Side-chain swaps in a minibinder for a rhodanese domain

The target is a rhodanese domain-containing protein from an Acidobacteriota bacterium: MPEIRQLSASEAAALIESDPTIERVDVRTEQEREIAAIAGFRLLDRKYHDQLRLLDRDTPIVFQCHHGIRSQHAAEYFRQQGFTTLYNLHGGIDAWSLVVDPSVPRY

The starting design is a 64-residue minibinder: QEEEMSPEEKMEILLKILENPTVETIKELKEKVKNNKKARKKLKSILEEISHLFGEEFKAEIEF

Predicted starting complex, target first:
Amino acid sequence: MPEIRQLSASEAAALIESDPTIERVDVRTEQEREIAAIAGFRLLDRKYHDQLRLLDRDTPIVFQCHHGIRSQHAAEYFRQQGFTTLYNLHGGIDAWSLVVDPSVPRY
Amino acid sequence: QEEEMSPEEKMEILLKILENPTVETIKELKEKVKNNKKARKKLKSILEEISHLFGEEFKAEIEF
Repeated sequence: MPEIRQLSASEAAALIESDPTIERVDVRTEQEREIAAIAGFRLLDRKYHDQLRLLDRDTPIVFQCHHGIRSQHAAEYFRQQGFTTLYNLHGGIDAWSLVVDPSVPRY
Repeated sequence: QEEEMSPEEKMEILLKILENPTVETIKELKEKVKNNKKARKKLKSILEEISHLFGEEFKAEIEF
């Protein structure tokens, strides 16, 4: 089984800049998204879950949540569904706020 | 020993919490996983990450 690659916040920013079409999944609650969000990430709900499962298995997907815990679980699920190019934002949006974009609030 | 929860069941737990992060949802999920040590650990890790969204009542619910 392919490995889920752990990305630092700076690595995730570089990856997204290099491939702006990469699938970007926010594995948080709506309440959390109202507090802070990384641009271009879409909140995972049942509709998006169903849409993601239809993508080609080699589609690159980056998962993020608050600290990287929920997003790791989501990435593991998609790996079990046969996806081969999976990334987890280590430290989540919290690390992103500290390292990449201080205008993103921490909570 | 414990049965491994299917990938679909694990995702359902996550989606339920993301969709409806309430004490009632958490109580329901704790009952569902009470006999599965790996599932309890997964649920606990998720609950700990979101604990800041809730008050004192929630903290009592993340103990297993």

The binder's first helix lies across target Val27, Leu44, His49, Ala74 and Tyr77, with salt bridges to target Arg46. Its third helix meets target Glu32, His73 and the stretch from His66 to Arg70, where a loop runs into a helix. All structures and binding effects here are computed, so they are plausible estimates rather than measurements.

1. Suppose the binder receives p.Glu12Ala+p.Leu15Glu+p.Ile46Met+p.Glu49Leu. Is that an upgrade? No, it is a large predicted downgrade, with no reliable placement on the target. In the starting design, binder Glu49 hydrogen-bonds to the target backbone from His67 to Arg70 and pairs with the charge of that arginine. Leucine can do neither. The variant also removes binder Glu12's salt bridge to target Arg46 and puts a charge where Leu15 touches target Leu44, so several causes are plausible.

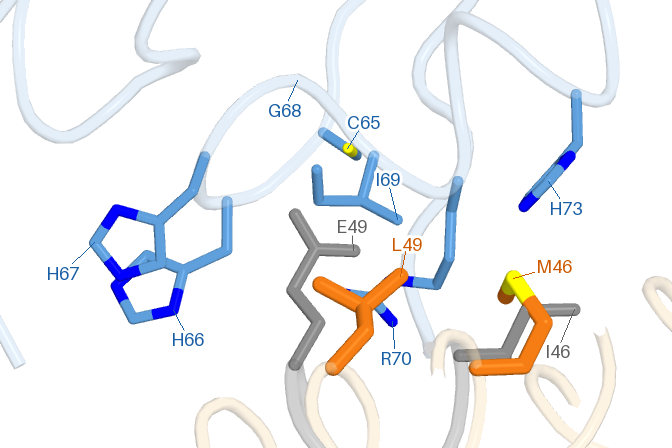
The swaps p.Glu49Leu+p.Ile46Met are laid onto the earlier pose near target His67, Arg70 and His73, with old side chains gray, new ones orange and target residues blue. Each close-up shows one of several predicted models, with close polar atoms joined by dashes; the text follows the consensus of the predictions, so the two can differ.

2. Evaluate p.Pro7Phe+p.Met11Arg: better binder, worse binder, or equivalent? A far worse binder is predicted, with no dependable bound structure. Binder Met11 normally nestles among target His49, Ala74 and Tyr77, while binder Pro7 rests on target Tyr77 and Gln80. Burying arginine's charge in the methionine's place is probably costly, though the bulky phenylalanine may contribute.

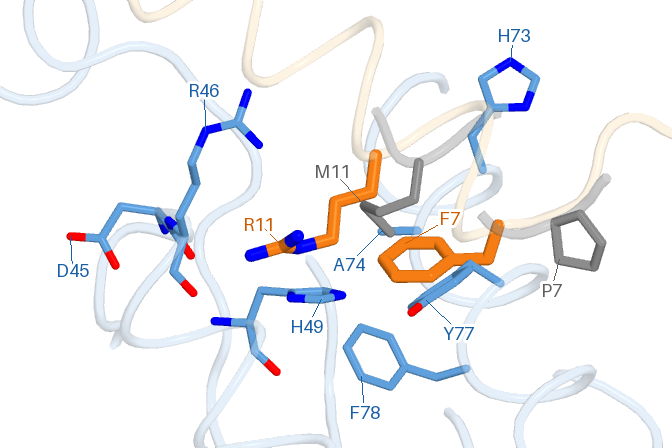
The swaps p.Met11Arg+p.Pro7Phe are laid onto the earlier pose beside target His49, Ala74 and Tyr77.

3. Would the design bind better or worse after p.Ile46Val+p.Glu49Ile? Much worse, according to the prediction. Binder Ile49 still touches target Arg70, but the salt bridge and backbone hydrogen bonds disappear. The shorter binder Val46 loses its hold on target Arg70 and His73. Backbone amides at the start of a helix suit a carboxylate, which suggests why a hydrocarbon is a poor substitute at position 49.

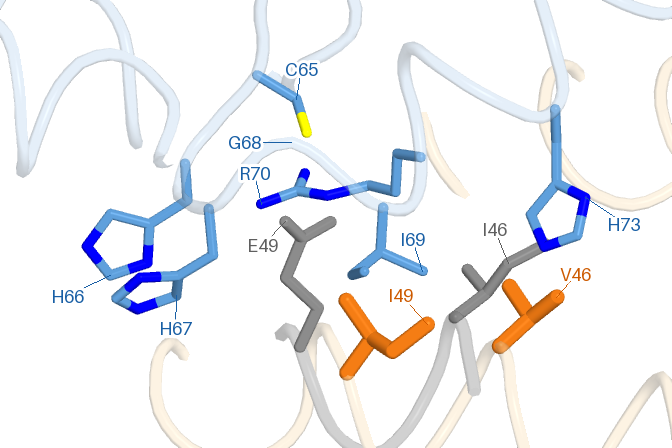
The swaps p.Glu49Ile+p.Ile46Val appear with target Cys65 through Arg70 and His73.

4. True or false: would p.Glu12Asp+p.Leu14Asn+p.Leu18Ile+p.Leu53Lys cost the design some binding? True, a large loss is predicted. The variant's position is too uncertain to give new contacts. Binder Leu14 originally sits against target Val27, Arg70 and Ala74, and a polar asparagine may fit that surface poorly, although the other swaps cannot be cleared.

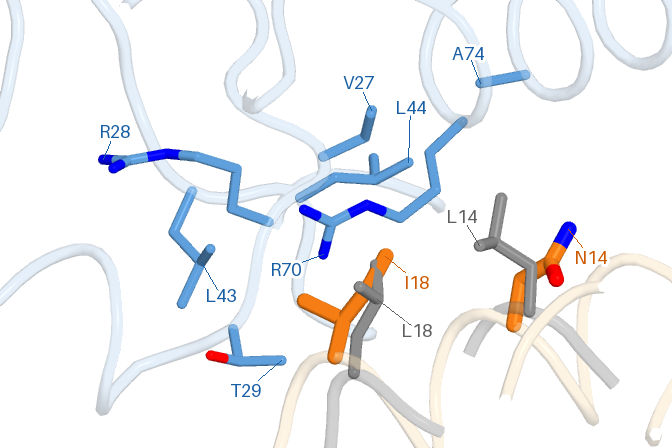
The swaps p.Leu18Ile+p.Leu14Asn appear with target Val27, Arg28, Arg70 and Ala74.

5. Suppose the swaps are p.Met11Thr+p.Leu15Val. Does binding improve? No, a steep downgrade is expected, and no convincing complex forms. Binder Met11 and Leu15 both reach target His49, and the leucine also covers target Leu44 and Arg46. Threonine and valine are shorter and branch next to the backbone, so they probably leave gaps while also making the helix less stable.

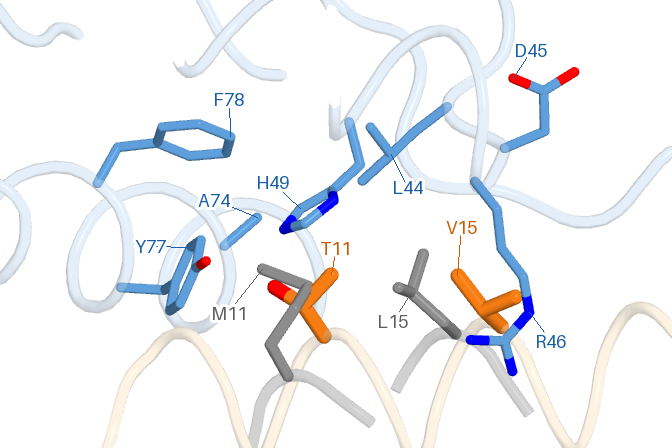
The swaps p.Met11Thr+p.Leu15Val are laid onto the earlier pose near target Leu44, His49 and Tyr77.

6. Does p.Leu14Ala+p.Glu19Asp+p.Lys42Gln+p.Glu49Met make a better, worse or equivalent binder? A far worse one in the prediction, which leaves its placement unresolved. Alanine removes most of the side chain that binder Leu14 lays on target Val27 and Ala74. Methionine has the reach of binder Glu49 but lacks the carboxylate that engages the target backbone. Either loss could plausibly unsettle the interface.

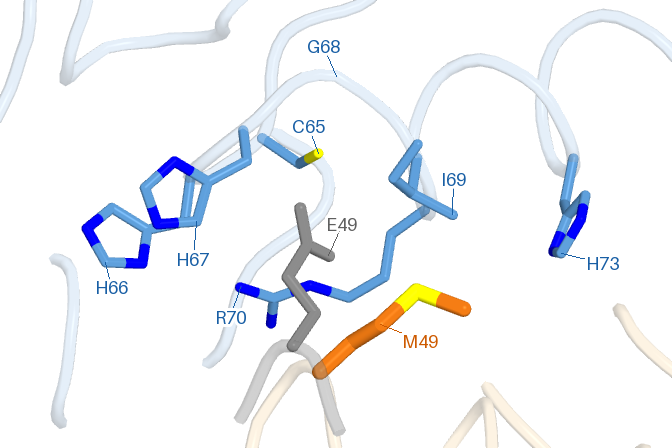
The swap p.Glu49Met appears with target Cys65 through Arg70 and His73.

7. Is binding stronger or weaker after p.Glu12His+p.Leu14Phe+p.Leu18Gln+p.Glu49Val? Much weaker, as modelled. Binder Phe14 shifts onto target Val27, Arg28 and Leu44, and binder Gln18 hydrogen-bonds to the backbone of target Arg28 and Leu44. However, binder His12 and Val49 make no lasting contacts, and binder Ile46 leaves target Arg70. The first helix's new contacts apparently cannot repay these losses.

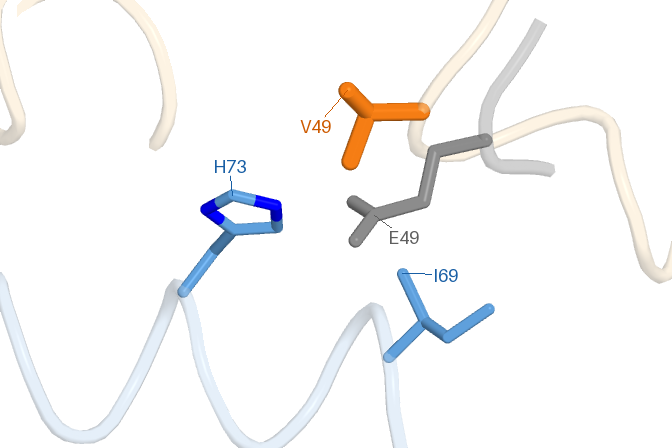
The swap p.Glu49Val appears near target Ile69 and His73, with the old binder laid onto the new pose.

8. Is it true that p.Lys42Met+p.Ile50Met costs binding? False; it is predicted to gain binding, and both swaps carry forward in the best design so far. The partners stay the same: binder Met42 lies on target His73, and binder Met50 on target Arg70. Flexible, uncharged methionines may fit the histidine ring and the arginine's stem more closely, but the contacts do not explain the gain or say which swap supplies it.

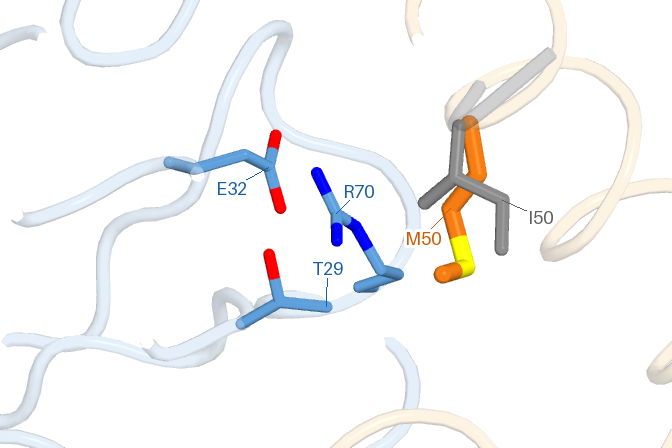
The swap p.Ile50Met appears with target Thr29, Glu32 and Arg70.

9. Suppose this design takes on p.Glu8Phe+p.Met11Phe+p.Leu18Gly+p.Glu49Ala. Is that an upgrade? No, it is a large computed downgrade, and the binder sits differently. Both new phenylalanines find target His49 and its neighbors. Binder position 18 trades packing against target Val27 and Arg28 for a backbone hydrogen bond to target His73, and binder Ala49 has no stable partner. Losing the leucine and glutamate may be what lets the binder shift.

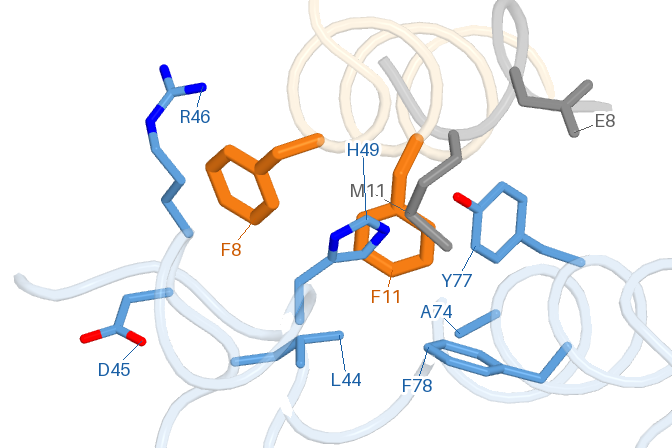
The swaps p.Met11Phe+p.Glu8Phe appear with target Leu44, Arg46, His49 and Tyr77.

10. Evaluate p.Leu14Ser+p.Leu15Met+p.Leu18Val+p.Ser45Glu: better, worse or equivalent? Predicted binding is far worse. Binder Ser14 disengages, Met15 only grazes target Leu44, and binder Val18 meets target Arg28 and Thr29 but misses Val27. Binder Glu45 merely brushes target Ile69, and binder Glu12 loses its salt bridge. Together, the original leucines seem to keep the first helix seated.

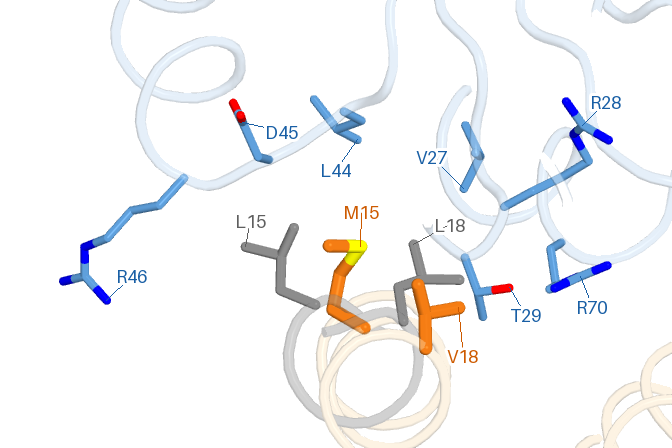
The swaps p.Leu18Val+p.Leu15Met appear with target Val27, Arg28, Thr29 and Leu44.

11. Would the design bind better or worse after p.Met11Trp+p.Ser45Tyr? Worse, the prediction suggests. Binder Trp11 adds contacts with target Leu44 and Phe78 and a hydrogen bond to target His49. Yet binder Pro7, Leu14 and Leu15 lose target Tyr77, Val27 and His49, respectively, as though the large ring props the helix away. Binder Tyr45 also gives up serine's hydrogen bond to target His73, and its bulk may play a part.

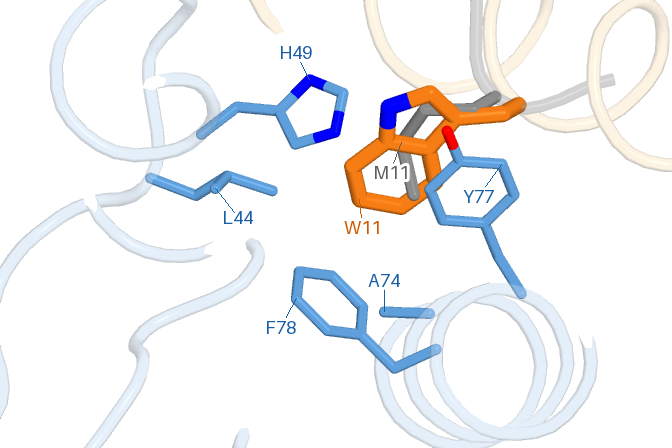
The swap p.Met11Trp appears among target Leu44, His49, Ala74, Tyr77 and Phe78.

12. True or false: does p.Glu12Gln+p.Leu15Phe+p.Leu18Phe+p.Glu49Ile weaken binding? True, much of the predicted binding is lost, and no trustworthy arrangement emerges. The binder gives up acids that pair with target Arg46 and Arg70, while larger rings replace the leucines over target Leu44 and Val27. Lost polar contacts and crowding are both reasonable suspects.

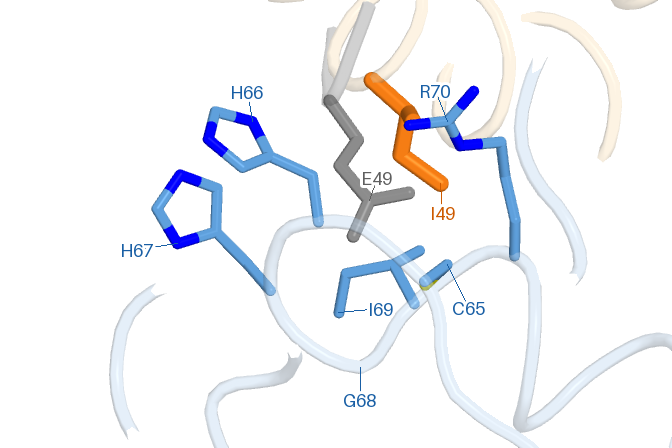
The swap p.Glu49Ile is laid onto the earlier pose beside target Cys65 through Arg70.

13. Suppose p.Glu8Ser+p.Lys16Ala is swapped in. Is that an upgrade? No, the prediction is more of a wash, and the swaps are not kept. Before and after, binder position 8 only skims target Tyr77, and position 16 only skims target Arg46. These side chains lie at the rim, which probably explains why shortening them matters little.

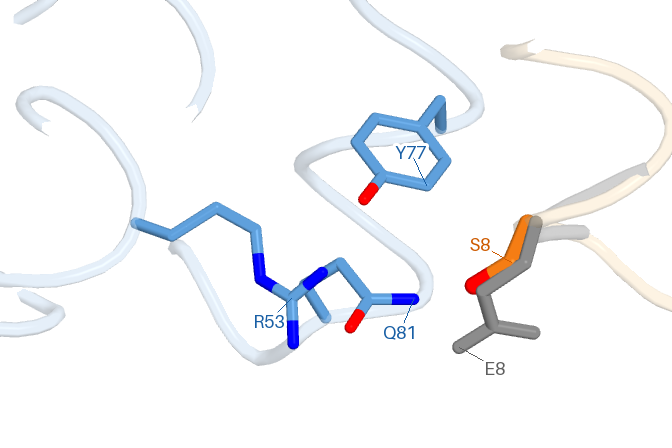
The swap p.Glu8Ser appears with target Arg53, Tyr77 and Gln81.

14. Does p.Ser45Arg+p.Glu49Asn give a better, worse or equivalent binder? A far worse one is expected. Binder Asn49 touches target His67 and Ile69 but makes neither the backbone hydrogen bonds nor the salt bridge, so polarity alone seems insufficient there. Binder Arg45 leans on target Ile69 and may add unwelcome positive charge near target Arg70.

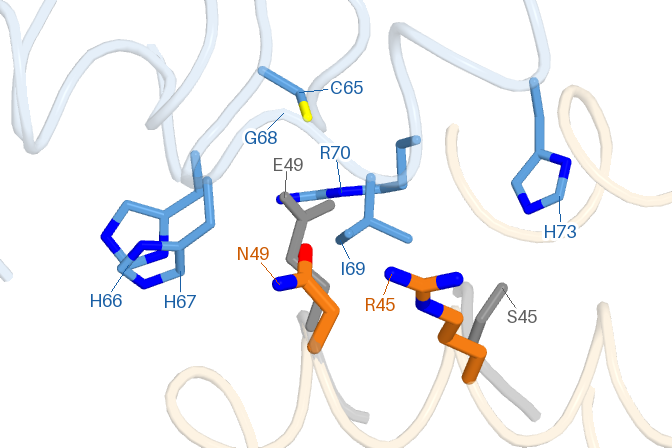
The swaps p.Glu49Asn+p.Ser45Arg appear with target His67, Ile69, Arg70 and His73.

15. Is binding better or worse after p.Met11Leu+p.Lys16Gln+p.Ile46Ala+p.Glu49Ala? Worse, as computed. Binder Leu11 keeps target Ala74 and Tyr77 but misses His49, binder Ala46 retains only target Arg70, and binder Ala49 hardly reaches the target. The drop is smaller than in the earlier variants lacking Glu49. New first-helix contacts with target Thr29, Asp45 and Tyr77 may cushion it.

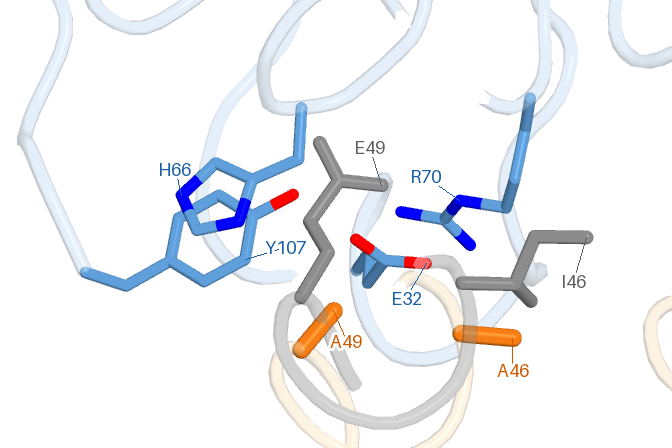
The swaps p.Glu49Ala+p.Ile46Ala appear near target Glu32, His66, Arg70 and Tyr107, with the old binder laid onto the new pose.

16. Is it true that p.Pro7Glu+p.Leu14Met+p.Pro21Lys+p.Leu53Pro sacrifices binding? True, and the modelled loss is large. Binder Glu7 keeps proline's partners, but Met14 trades target Ala74 for His73, and binder Lys21 lets go of target Thr29. Binder position 53 moves from target Glu32 to Tyr107. Proline lacks the amide hydrogen that a helix uses, so distortion of the third helix is one possible cause.

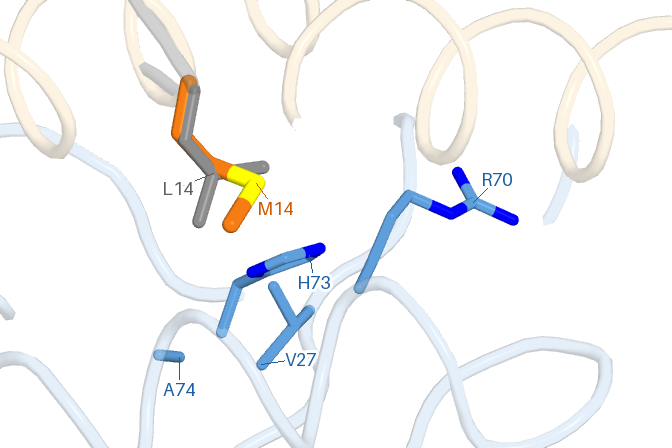
The swap p.Leu14Met appears with target Val27, Arg70, His73 and Ala74.

17. Suppose the binder receives p.Ala39Gly+p.Glu48Tyr+p.Leu53Phe+p.Phe54Tyr. Is that an upgrade? Yes, a predicted upgrade, and all four swaps enter the best design so far. Where binder Leu53 meets only target Glu32, phenylalanine also reaches target Gln31, Ile35 and Tyr107. Binder Tyr54, with its added hydroxyl, hydrogen-bonds to target Thr29 and Gln31 from a previously idle position. These rings probably drive the gain, since binder Gly39 and Tyr48 have little or no target contact, though no swap is tested alone.

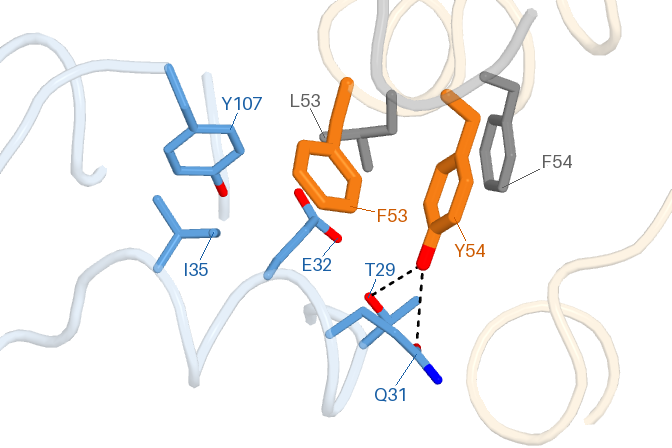
The swaps p.Leu53Phe+p.Phe54Tyr appear with target Thr29, Gln31, Glu32, Ile35 and Tyr107.

18. Evaluate p.Gly39Ala+p.Met42Lys+p.Phe53Leu+p.Tyr54Phe: better binder, worse binder, or equivalent? A far worse binder is predicted. Binder Leu53 retreats to target Glu32 alone, and binder Phe54 loses the hydrogen bonds. Binder Lys42 gains a hydrogen bond to target His73 and a salt bridge to target Glu76, apparently without making up the difference. This supports a role for the aromatic pair, although positions 39 and 42 change too.

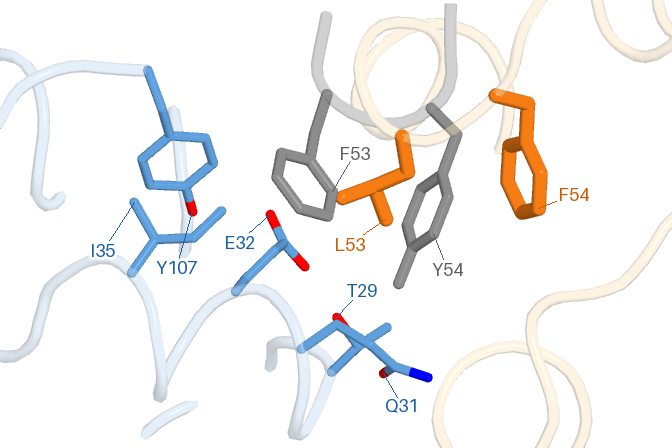
The swaps p.Phe53Leu+p.Tyr54Phe appear with target Thr29, Gln31, Glu32, Ile35 and Tyr107.

19. Would the design bind better or worse after p.Lys16Arg+p.Ser45Ala? Neither; predicted binding is similar, and the best design so far stands. Binder Arg16 stays on the fringe of target Arg46. Binder Ala45 cannot hydrogen-bond to target His73, and binder Ile46 also slips off that ring, suggesting that both contacts are dispensable in this design.

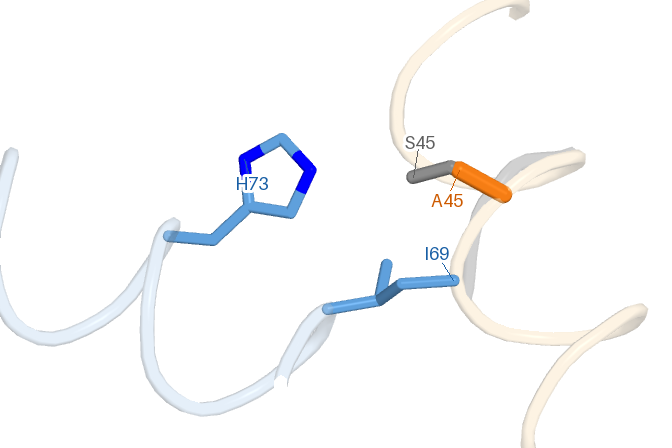
The swap p.Ser45Ala appears with target Ile69 and His73.

The best design overall is variant 17, which carries p.Ala39Gly+p.Lys42Met+p.Glu48Tyr+p.Ile50Met+p.Leu53Phe+p.Phe54Tyr. Its interface is modelled with confidence, and it is predicted to bind far better than the start.

Its sequence is: QEEEMSPEEKMEILLKILENPTVETIKELKEKVKNNKKGRKMLKSILYEMSHFYGEEFKAEIEF

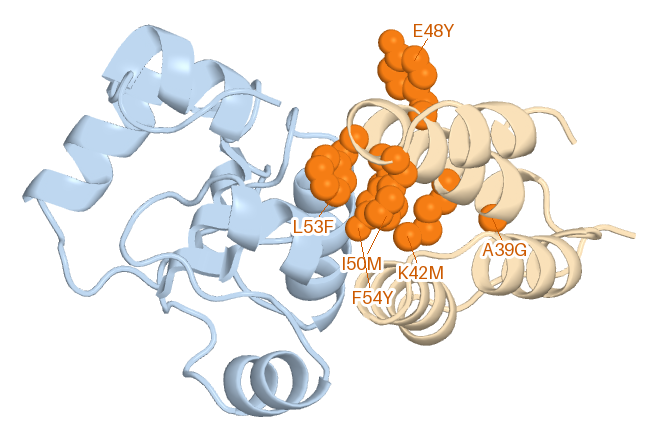
The whole final complex shows the target in pale blue and the binder in pale orange, with side chains that differ from the start as orange spheres.

On the binder's third helix, the predictions favor glutamate at position 49, where its reach and charge suit target Arg70 and the backbone from His67 to Arg70. They also favor methionines at 42 and 50 against target His73 and Arg70, with isoleucine retained at 46. Further along, they favor phenylalanine at 53 against target Ile35 and Tyr107, and tyrosine at 54 to hydrogen-bond with target Thr29 and Gln31.

On the first helix, they favor the medium-sized nonpolar side chains of binder Met11, Leu14, Leu15 and Leu18, with glutamates retained at 12 and 19 beside target Arg46. Binder positions 8, 16 and 45 appear to tolerate small residues. Because every variant combines swaps, these individual preferences remain inferences. The predictions argue against replacing binder Glu49, putting polar, undersized or bulky residues into the first helix's nonpolar face, or placing proline at position 53.